The target is a DUF3857 domain-containing protein from an unclassified Bdellovibrio.

Target sequence: MKSLFAALLVSLAFLGSAHASEWTHVLTTTLMTTSPDYKDILIHERGTYSEIRLQVMGHARIDRFDTISHVLWGKQVFGLDGEYQPEDVRTATLDKATKIRWVRIYASSLPEGMPIPVRIWMR

Starting minibinder sequence: DFDLDELGLDDEEDFSGAVNAWSKIREEDDPERIRAILSQLSPKAREAVEAFLASPEGQEMLREFRAQRQ

Structure prediction before any mutation:
Amino acid sequence: MKSLFAALLVSLAFLGSAHASEWTHVLTTTLMTTSPDYKDILIHERGTYSEIRLQVMGHARIDRFDTISHVLWGKQVFGLDGEYQPEDVRTATLDKATKIRWVRIYASSLPEGMPIPVRIWMR
Amino acid sequence: DFDLDELGLDDEEDFSGAVNAWSKIREEDDPERIRAILSQLSPKAREAVEAFLASPEGQEMLREFRAQRQ
């Protein structure tokens, strides 16, 4: 058997474990008071993800976080909503690994006139 | 079959318009109101929503949402 096939099988097993376990920084953006109270952001890093990590770099309330995969409707992610203090981080697990292309973030209690940076990782 | 990436929705305004239009259309029974919603979209956003509505994925989602409303 060629070592390529053995390396492929081991790599596939490790890709399922290691790459799914390693966080990809997919996005840094800002939240501001807006009308409507959400922001749509394209995720440039192509991938199939099962976990999302959100860090908010200021005071904000995240009211809802939706992912939009290969279809035109958002699916709510539970576990990322709530009140954030600066640099707070929360992690959520999806029902199944999903191809994610867009996120929609609903936020409130944002400081007037101040953009609040947020950072998103996925795996 | 249906894949949002293949439709080339790279602009945030077109994407938001398409997603918002779908949200309205899935709750709408009147074909004239659906047509009005589609007429407000950019050509690219409209093409994406019409492609989704015609797709098996879109039809399945429509059935699920309408069943929940009963």

All structures and effects on binding described here are computed predictions, not measurements.

The first candidate puts lysine in place of the binder's Glu13, a residue in the first helix that makes no steady contact with the target. For this substitution, the model expects binding to hold roughly level. The variant cannot be placed on the target with confidence, so little can be read into the charge reversal. The starting design remains the best so far.

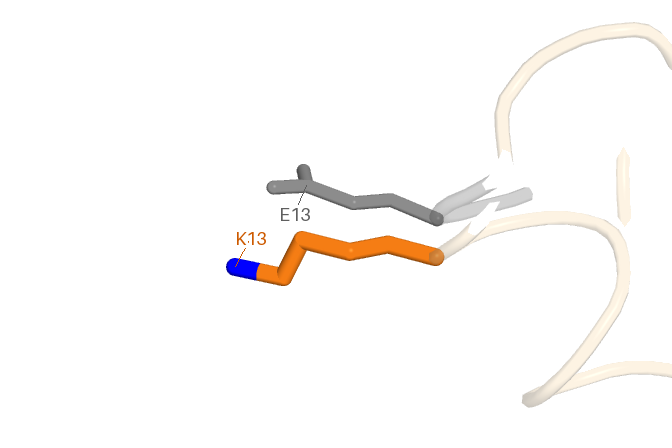
Lysine in place of Glu13, with the old side chain gray and the new one orange; target residues, blue in these close-ups, are too distant to appear here. Here and below, any dashes link polar atoms that lie close in one sampled model; some don't hold up in repeat predictions, and the text doesn't count them.

The next candidate has tyrosine in place of Ser16, which hydrogen-bonds from the first helix to the target's Asp40. With this substitution applied, predicted binding is reduced, and the binder's position is uncertain. Tyrosine also has a hydroxyl, but holds it at the end of a large ring, probably too far out to reproduce serine's short link to the carboxylate. Serine stays.

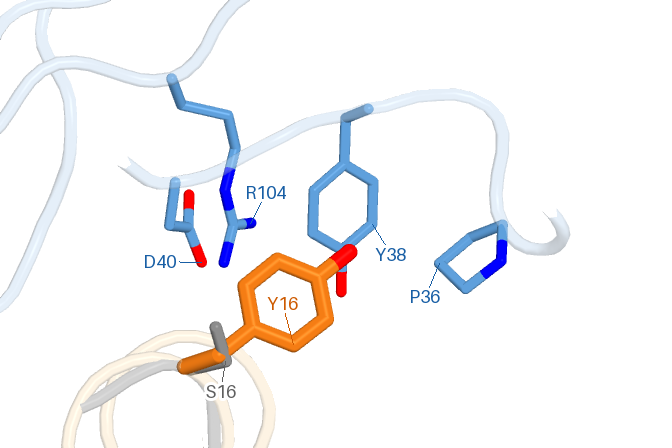
Tyrosine in place of Ser16, laid onto the earlier design's pose, with target Pro36, Tyr38, Asp40 and Arg104.

In the fourth helix, glutamine is tried in place of Met61, which rests against the target's Trp73. The modeled complex suggests that this tightens binding, and Gln61 is carried forward. Glutamine still lies against Trp73. Elsewhere, the binder's Glu12 gains contact with target Asp40, while its Phe2 and Leu4 lose contact with target Val71 and Leu72, respectively. A neutral amide may suit a partly exposed spot beside the indole ring, although the contacts do not clearly explain the gain.

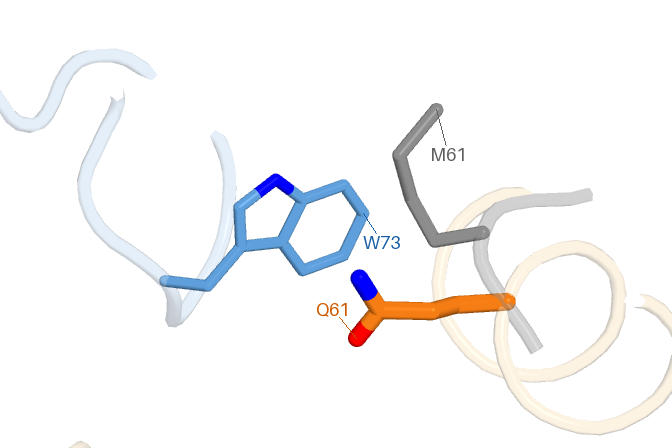
Glutamine in place of Met61, beside target Trp73.

Back in the first helix, leucine goes in place of Val19, which touches the target's Leu72 and Arg104. If you make this substitution, predicted binding goes up, and the candidate becomes the best design so far. Leu19 keeps both neighbors and also reaches target Ile68 and Trp73, while the binder's Leu4 regains target Leu72. The longer side chain likely fills hydrophobic space that valine leaves open.

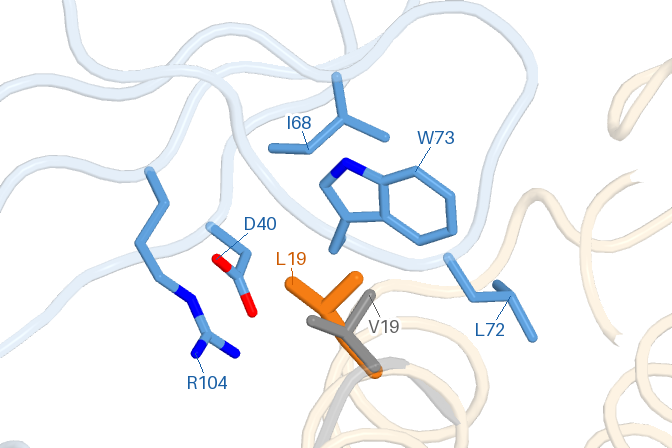
Leucine in place of Val19, among target Asp40, Ile68, Leu72, Trp73 and Arg104.

One turn earlier, a candidate has serine in place of Phe15, whose ring lies against the target's Asp40, Ile68 and Trp102. This variant is expected to bind far more weakly than the best design so far, and it has no reliable modeled position. A small polar group presumably cannot replace the broad nonpolar surface that the ring offers to Ile68 and Trp102. Phenylalanine is retained.

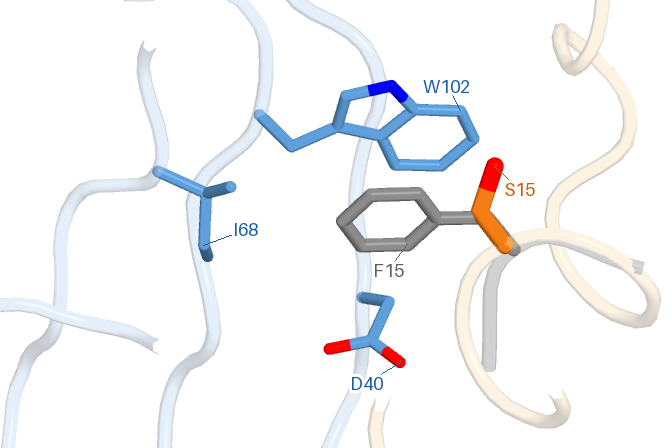
Serine in place of Phe15, laid onto the earlier design's pose, with target Asp40, Ile68 and Trp102.

Another candidate carries arginine in place of Glu57, a fourth-helix residue in contact with the target's Val71. From what the model says, this likely diminishes binding greatly. Arg57 keeps the Val71 contact and adds a hydrogen bond to target His70, but the binder's Leu19 loses target Trp73 and its Phe52 loses Val71. The new bond may come at the cost of more valuable hydrophobic packing, and the substitution is dropped.

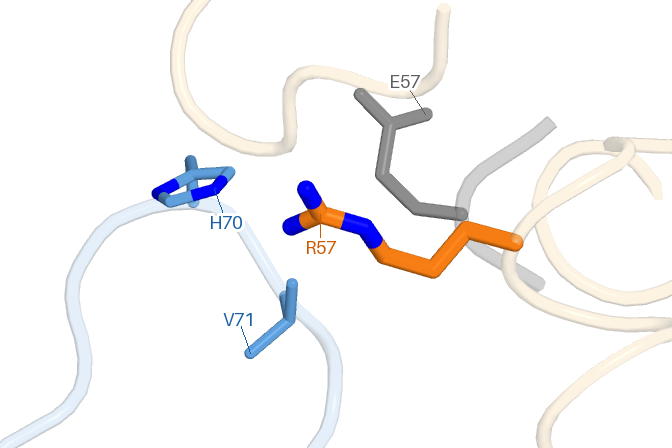
Arginine in place of Glu57, near target His70 and Val71.

Alanine is then tried in place of Phe15, the ring that meets target Asp40, Ile68 and Trp102. Here the model expects binding to fall steeply, and it settles on no dependable arrangement of the complex. Alanine is nonpolar and favors helices, so serine's polarity is unlikely to be the whole problem at this position. The missing bulk is the likelier cause, and Phe15 stays.

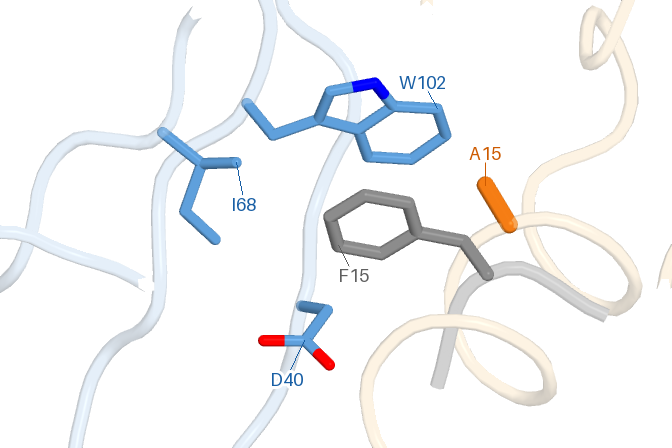
Alanine in place of Phe15, with target Asp40, Ile68 and Trp102.

The following candidate has leucine in place of Asn20, which hydrogen-bonds from the first helix to the target's Tyr38 and Arg104. With leucine there, predicted binding is greatly reduced, and the docking is doubtful. Leucine resembles asparagine in shape, but its side chain can neither donate nor accept a hydrogen bond, which probably leaves those polar target groups without a partner. It is not adopted.

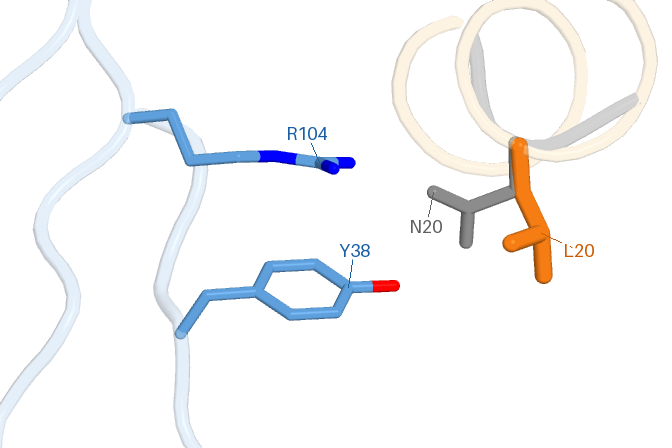
Leucine in place of Asn20, laid onto the earlier design's pose, with target Tyr38 and Arg104.

In the binder's N-terminal loop, phenylalanine goes in place of Leu4, which touches the target's Leu72. The modeled complex suggests that this loosens binding considerably. Phe4 spreads across target Ile68, Ser69, His70, Val71 and Leu72, while the binder's Phe52 loses contact with target Trp73. The ring may crowd this target loop and disturb the packing nearby, so touching more residues need not mean a better fit. Leu4 is kept.

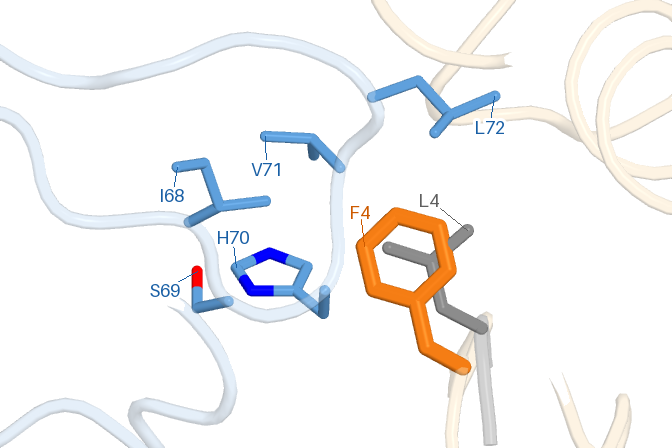
Phenylalanine in place of Leu4, along target Ile68, Ser69, His70, Val71 and Leu72.

Histidine is next tried in place of Asn20, the hydrogen-bonding partner of target Tyr38 and Arg104. If you make this substitution, computed binding goes down sharply, with no trustworthy placement of the binder. Histidine can form hydrogen bonds, but its ring is larger and presents its donor and acceptor differently. Taken with the leucine result, this suggests that the site depends on the particular geometry of asparagine's amide, which stays.

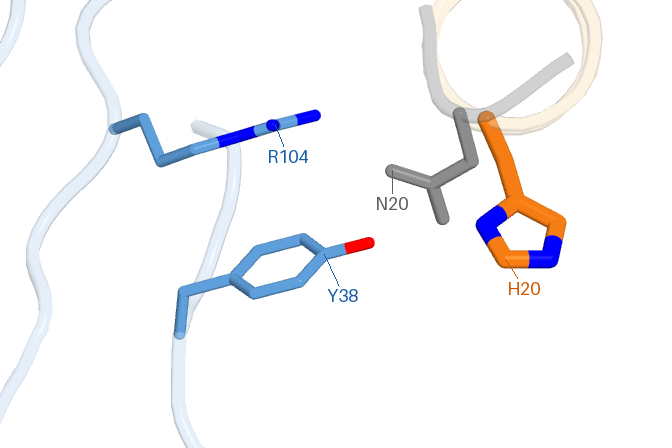
Histidine in place of Asn20, with target Tyr38 and Arg104.

A further candidate puts lysine in place of Gln61, which lies against the target's Trp73. This variant is predicted to show much weaker binding than the best design so far, and how it would sit on the target is unclear. Lysine can pair well with aromatic rings, but here its positive charge or extra reach seems less suitable than a neutral amide. Gln61 remains.

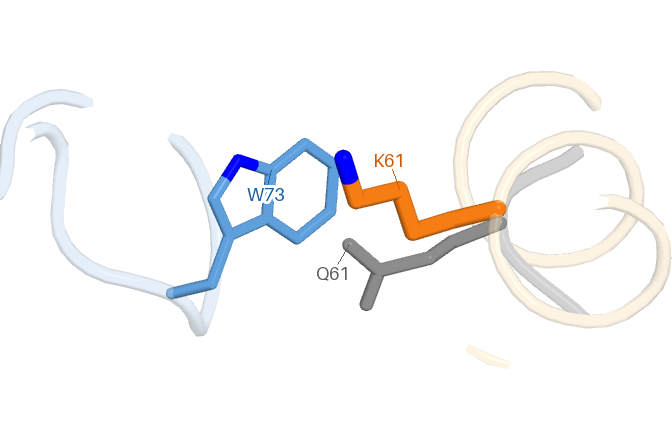
Lysine in place of Gln61, beside target Trp73.

In the N-terminal loop, methionine goes in place of Leu9, which only grazes the target's Trp102. According to the model, this likely enhances binding, and Met9 joins the best design so far. Methionine also just brushes Trp102. The binder's Glu57 gains contact with target His70, while its Leu4 loses target Leu72 and its Leu19 loses target Trp73. A flexible side chain might settle more easily beside the indole, but these contacts leave the improvement unexplained.

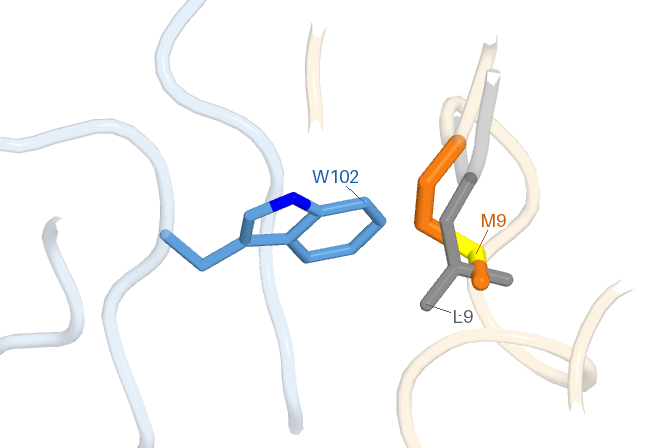
Methionine in place of Leu9, near target Trp102.

The next candidate has tyrosine in place of Phe15, again at the spot formed by target Asp40, Ile68 and Trp102. For this substitution, the model expects a large fall in binding and cannot position the binder with any assurance. The only addition is a hydroxyl, which suggests that the ring sits too snugly to accept an extra polar group at its tip. Phenylalanine stays.

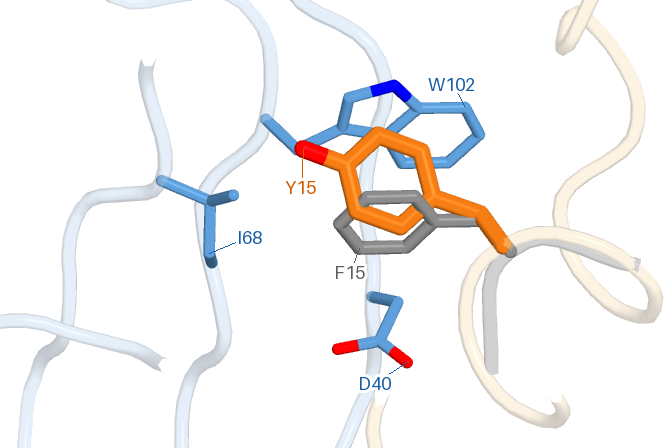
Tyrosine in place of Phe15, laid onto the earlier design's pose, with target Asp40, Ile68 and Trp102.

Alanine is tried in place of Ser16, the residue hydrogen-bonded to the target's Asp40. With alanine there, predicted binding is severely reduced, and the modeled complex is unreliable. Alanine is essentially serine without its hydroxyl, so crowding is an unlikely cause. The result points to the hydrogen bond itself, and Ser16 is retained.

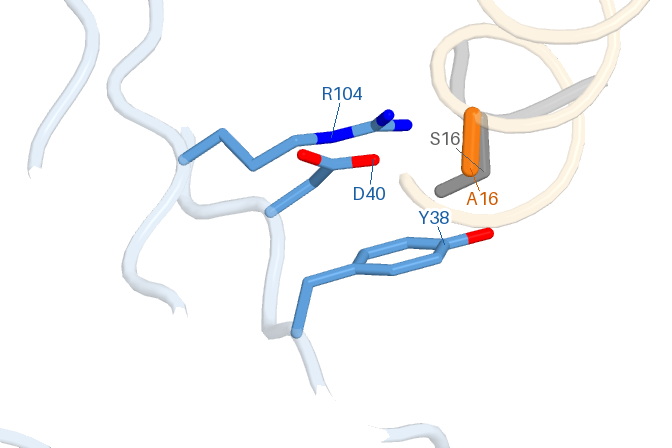
Alanine in place of Ser16, laid onto the earlier design's pose, with target Tyr38, Asp40 and Arg104.

Another candidate carries valine in place of Gln61, the neighbor of target Trp73. The modeled complex suggests that this loosens binding. Val61 still touches Trp73, and the binder's Leu4 gains a backbone hydrogen bond to target His70 and packing against His70 and Leu72. The binder's Glu57, however, loses target His70 and Val71. Short and branched near the backbone, valine is a poor helix former and may shift the fourth helix. Glutamine is kept.

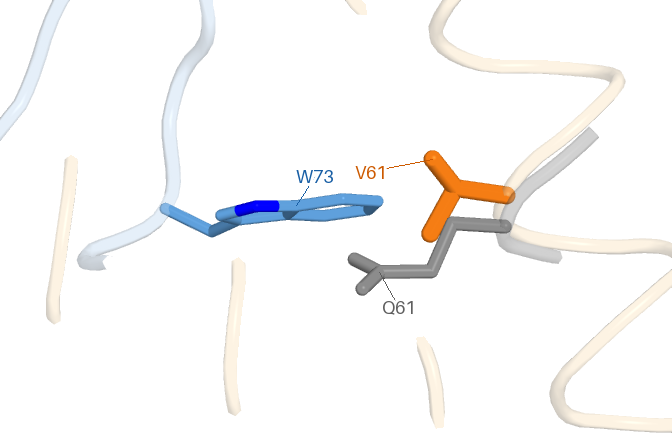
Valine in place of Gln61, beside target Trp73.

In the third helix, valine goes in place of Ala48, which scarcely reaches the target's Leu72. If you make this substitution, predicted binding goes up, and Val48 is carried forward. Valine now packs against Leu72, with no contacts gained or lost elsewhere. Its added methyl groups probably close a small hydrophobic gap without displacing the surrounding residues.

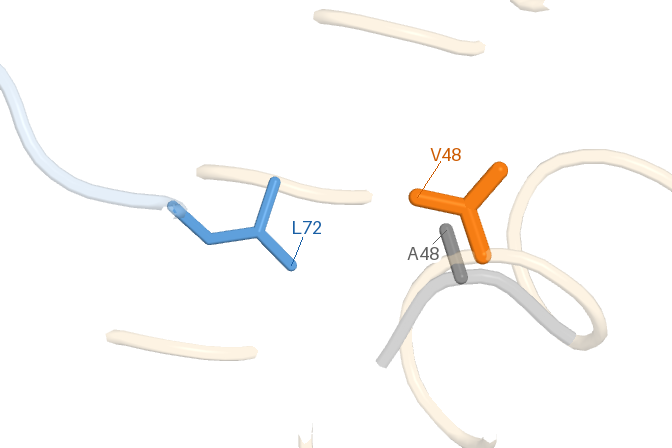
Valine in place of Ala48, beside target Leu72.

Leucine is then tried in place of Phe15, whose ring contacts target Asp40, Ile68 and Trp102. This variant is expected to bind more weakly than the best design so far. Leu15 keeps Asp40 and Trp102 but misses Ile68. The binder's Leu19 and Asn20 both lose target Arg104, although its Asp3 gains a salt bridge to target Lys99. Leucine seems to supply only part of the nonpolar bulk needed, consistent with a milder loss than for alanine or serine. Phe15 remains.

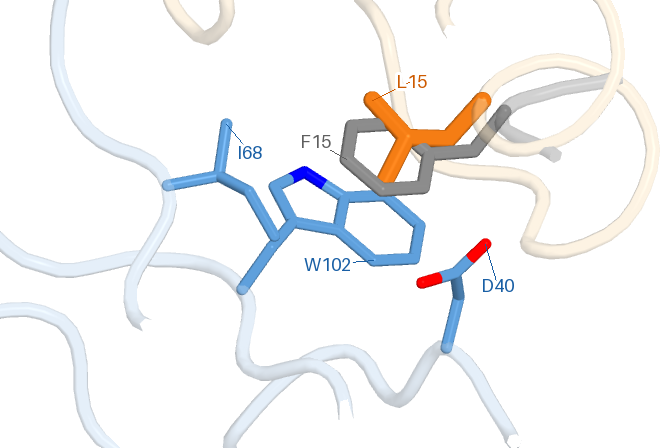
Leucine in place of Phe15, with target Asp40, Ile68 and Trp102.

A candidate with threonine in place of Leu19 alters the side chain that lies against target Ile68, Leu72 and Arg104. From what the model says, this likely diminishes binding substantially. Thr19 keeps Leu72 but no longer reaches Ile68. It hydrogen-bonds to Arg104, while the binder's Asn20 loses its own bond to that arginine. Threonine thus appears to give up hydrophobic packing merely to exchange one hydrogen bond for another, and leucine stays.

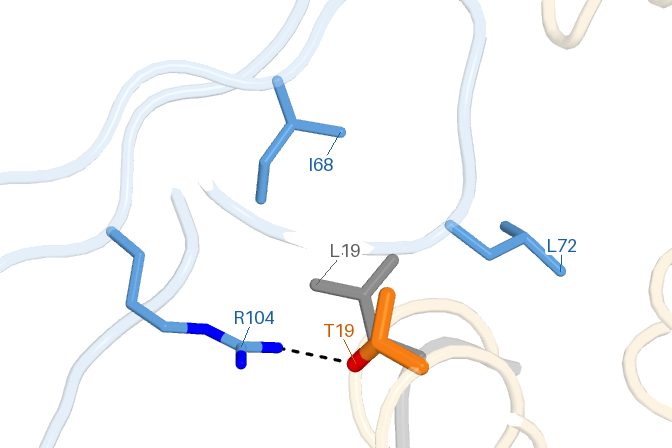
Threonine in place of Leu19, with target Ile68, Leu72 and Arg104.

Methionine is tried in place of Ser16, the hydrogen-bond donor to target Asp40. For this substitution, the model expects binding to fall a long way, and the binder's placement is in doubt. A long nonpolar side chain has little to offer a carboxylate. As with tyrosine and alanine, the likely cost is the loss of a hydroxyl held close to the helix, and serine is kept.

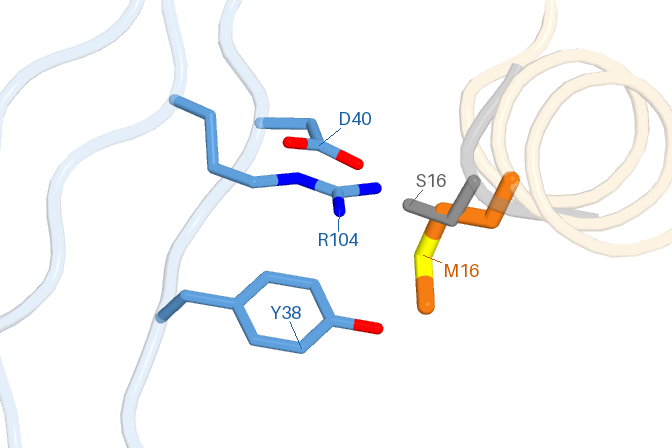
Methionine in place of Ser16, with target Tyr38, Asp40 and Arg104.

The best design overall combines methionine in place of Leu9, leucine in place of Val19, valine in place of Ala48 and glutamine in place of Met61. It is predicted to bind far better than the starting design, and its interface is modeled with confidence.

Final sequence: DFDLDELGMDDEEDFSGALNAWSKIREEDDPERIRAILSQLSPKAREVVEAFLASPEGQEQLREFRAQRQ

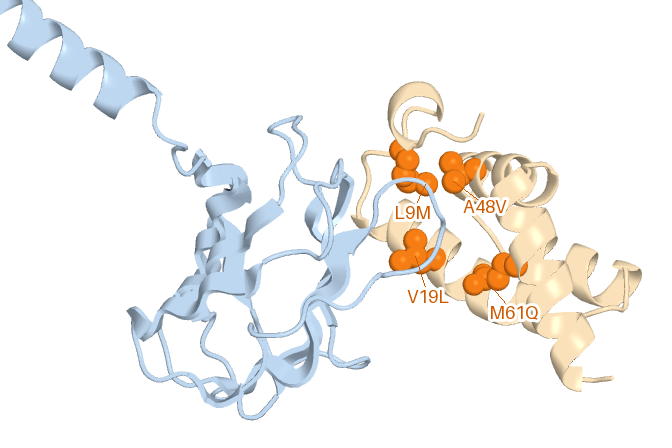
The whole final complex, with the target pale blue, the binder pale orange and the side chains that differ from the start as orange spheres.

On the target's strands, the predictions favor a closely matched face from the binder's first helix. This means phenylalanine at position 15 against target Ile68 and Trp102, and leucine at 19 reaching target Ile68 and Leu72. Beside them belong small, precisely placed polar groups: serine at 16 for target Asp40, and asparagine at 20 for target Tyr38 and Arg104. The binder's Asp5 adds salt bridges to target Arg46 and Arg101, though its importance is untested.

Around the target loop from His70 to Trp73, the predictions favor hydrophobic packing without crowding. The binder's Phe2, Trp22, Val48 and Phe52 gather around target Leu72, and its Glu57 meets target Val71. Neutral glutamine is preferred at binder position 61 beside target Trp73, as is methionine at 9 near target Trp102, for less certain reasons.

The predictions argue against shrinking Phe15 or adding a hydroxyl to it, replacing Ser16 or Asn20, and putting a short polar residue at 19. They also disfavor a phenylalanine ring at 4, arginine at 57, and lysine or valine at 61. On this surface, a new contact appears to be worth little if it displaces packing or hydrogen bonds that already fit.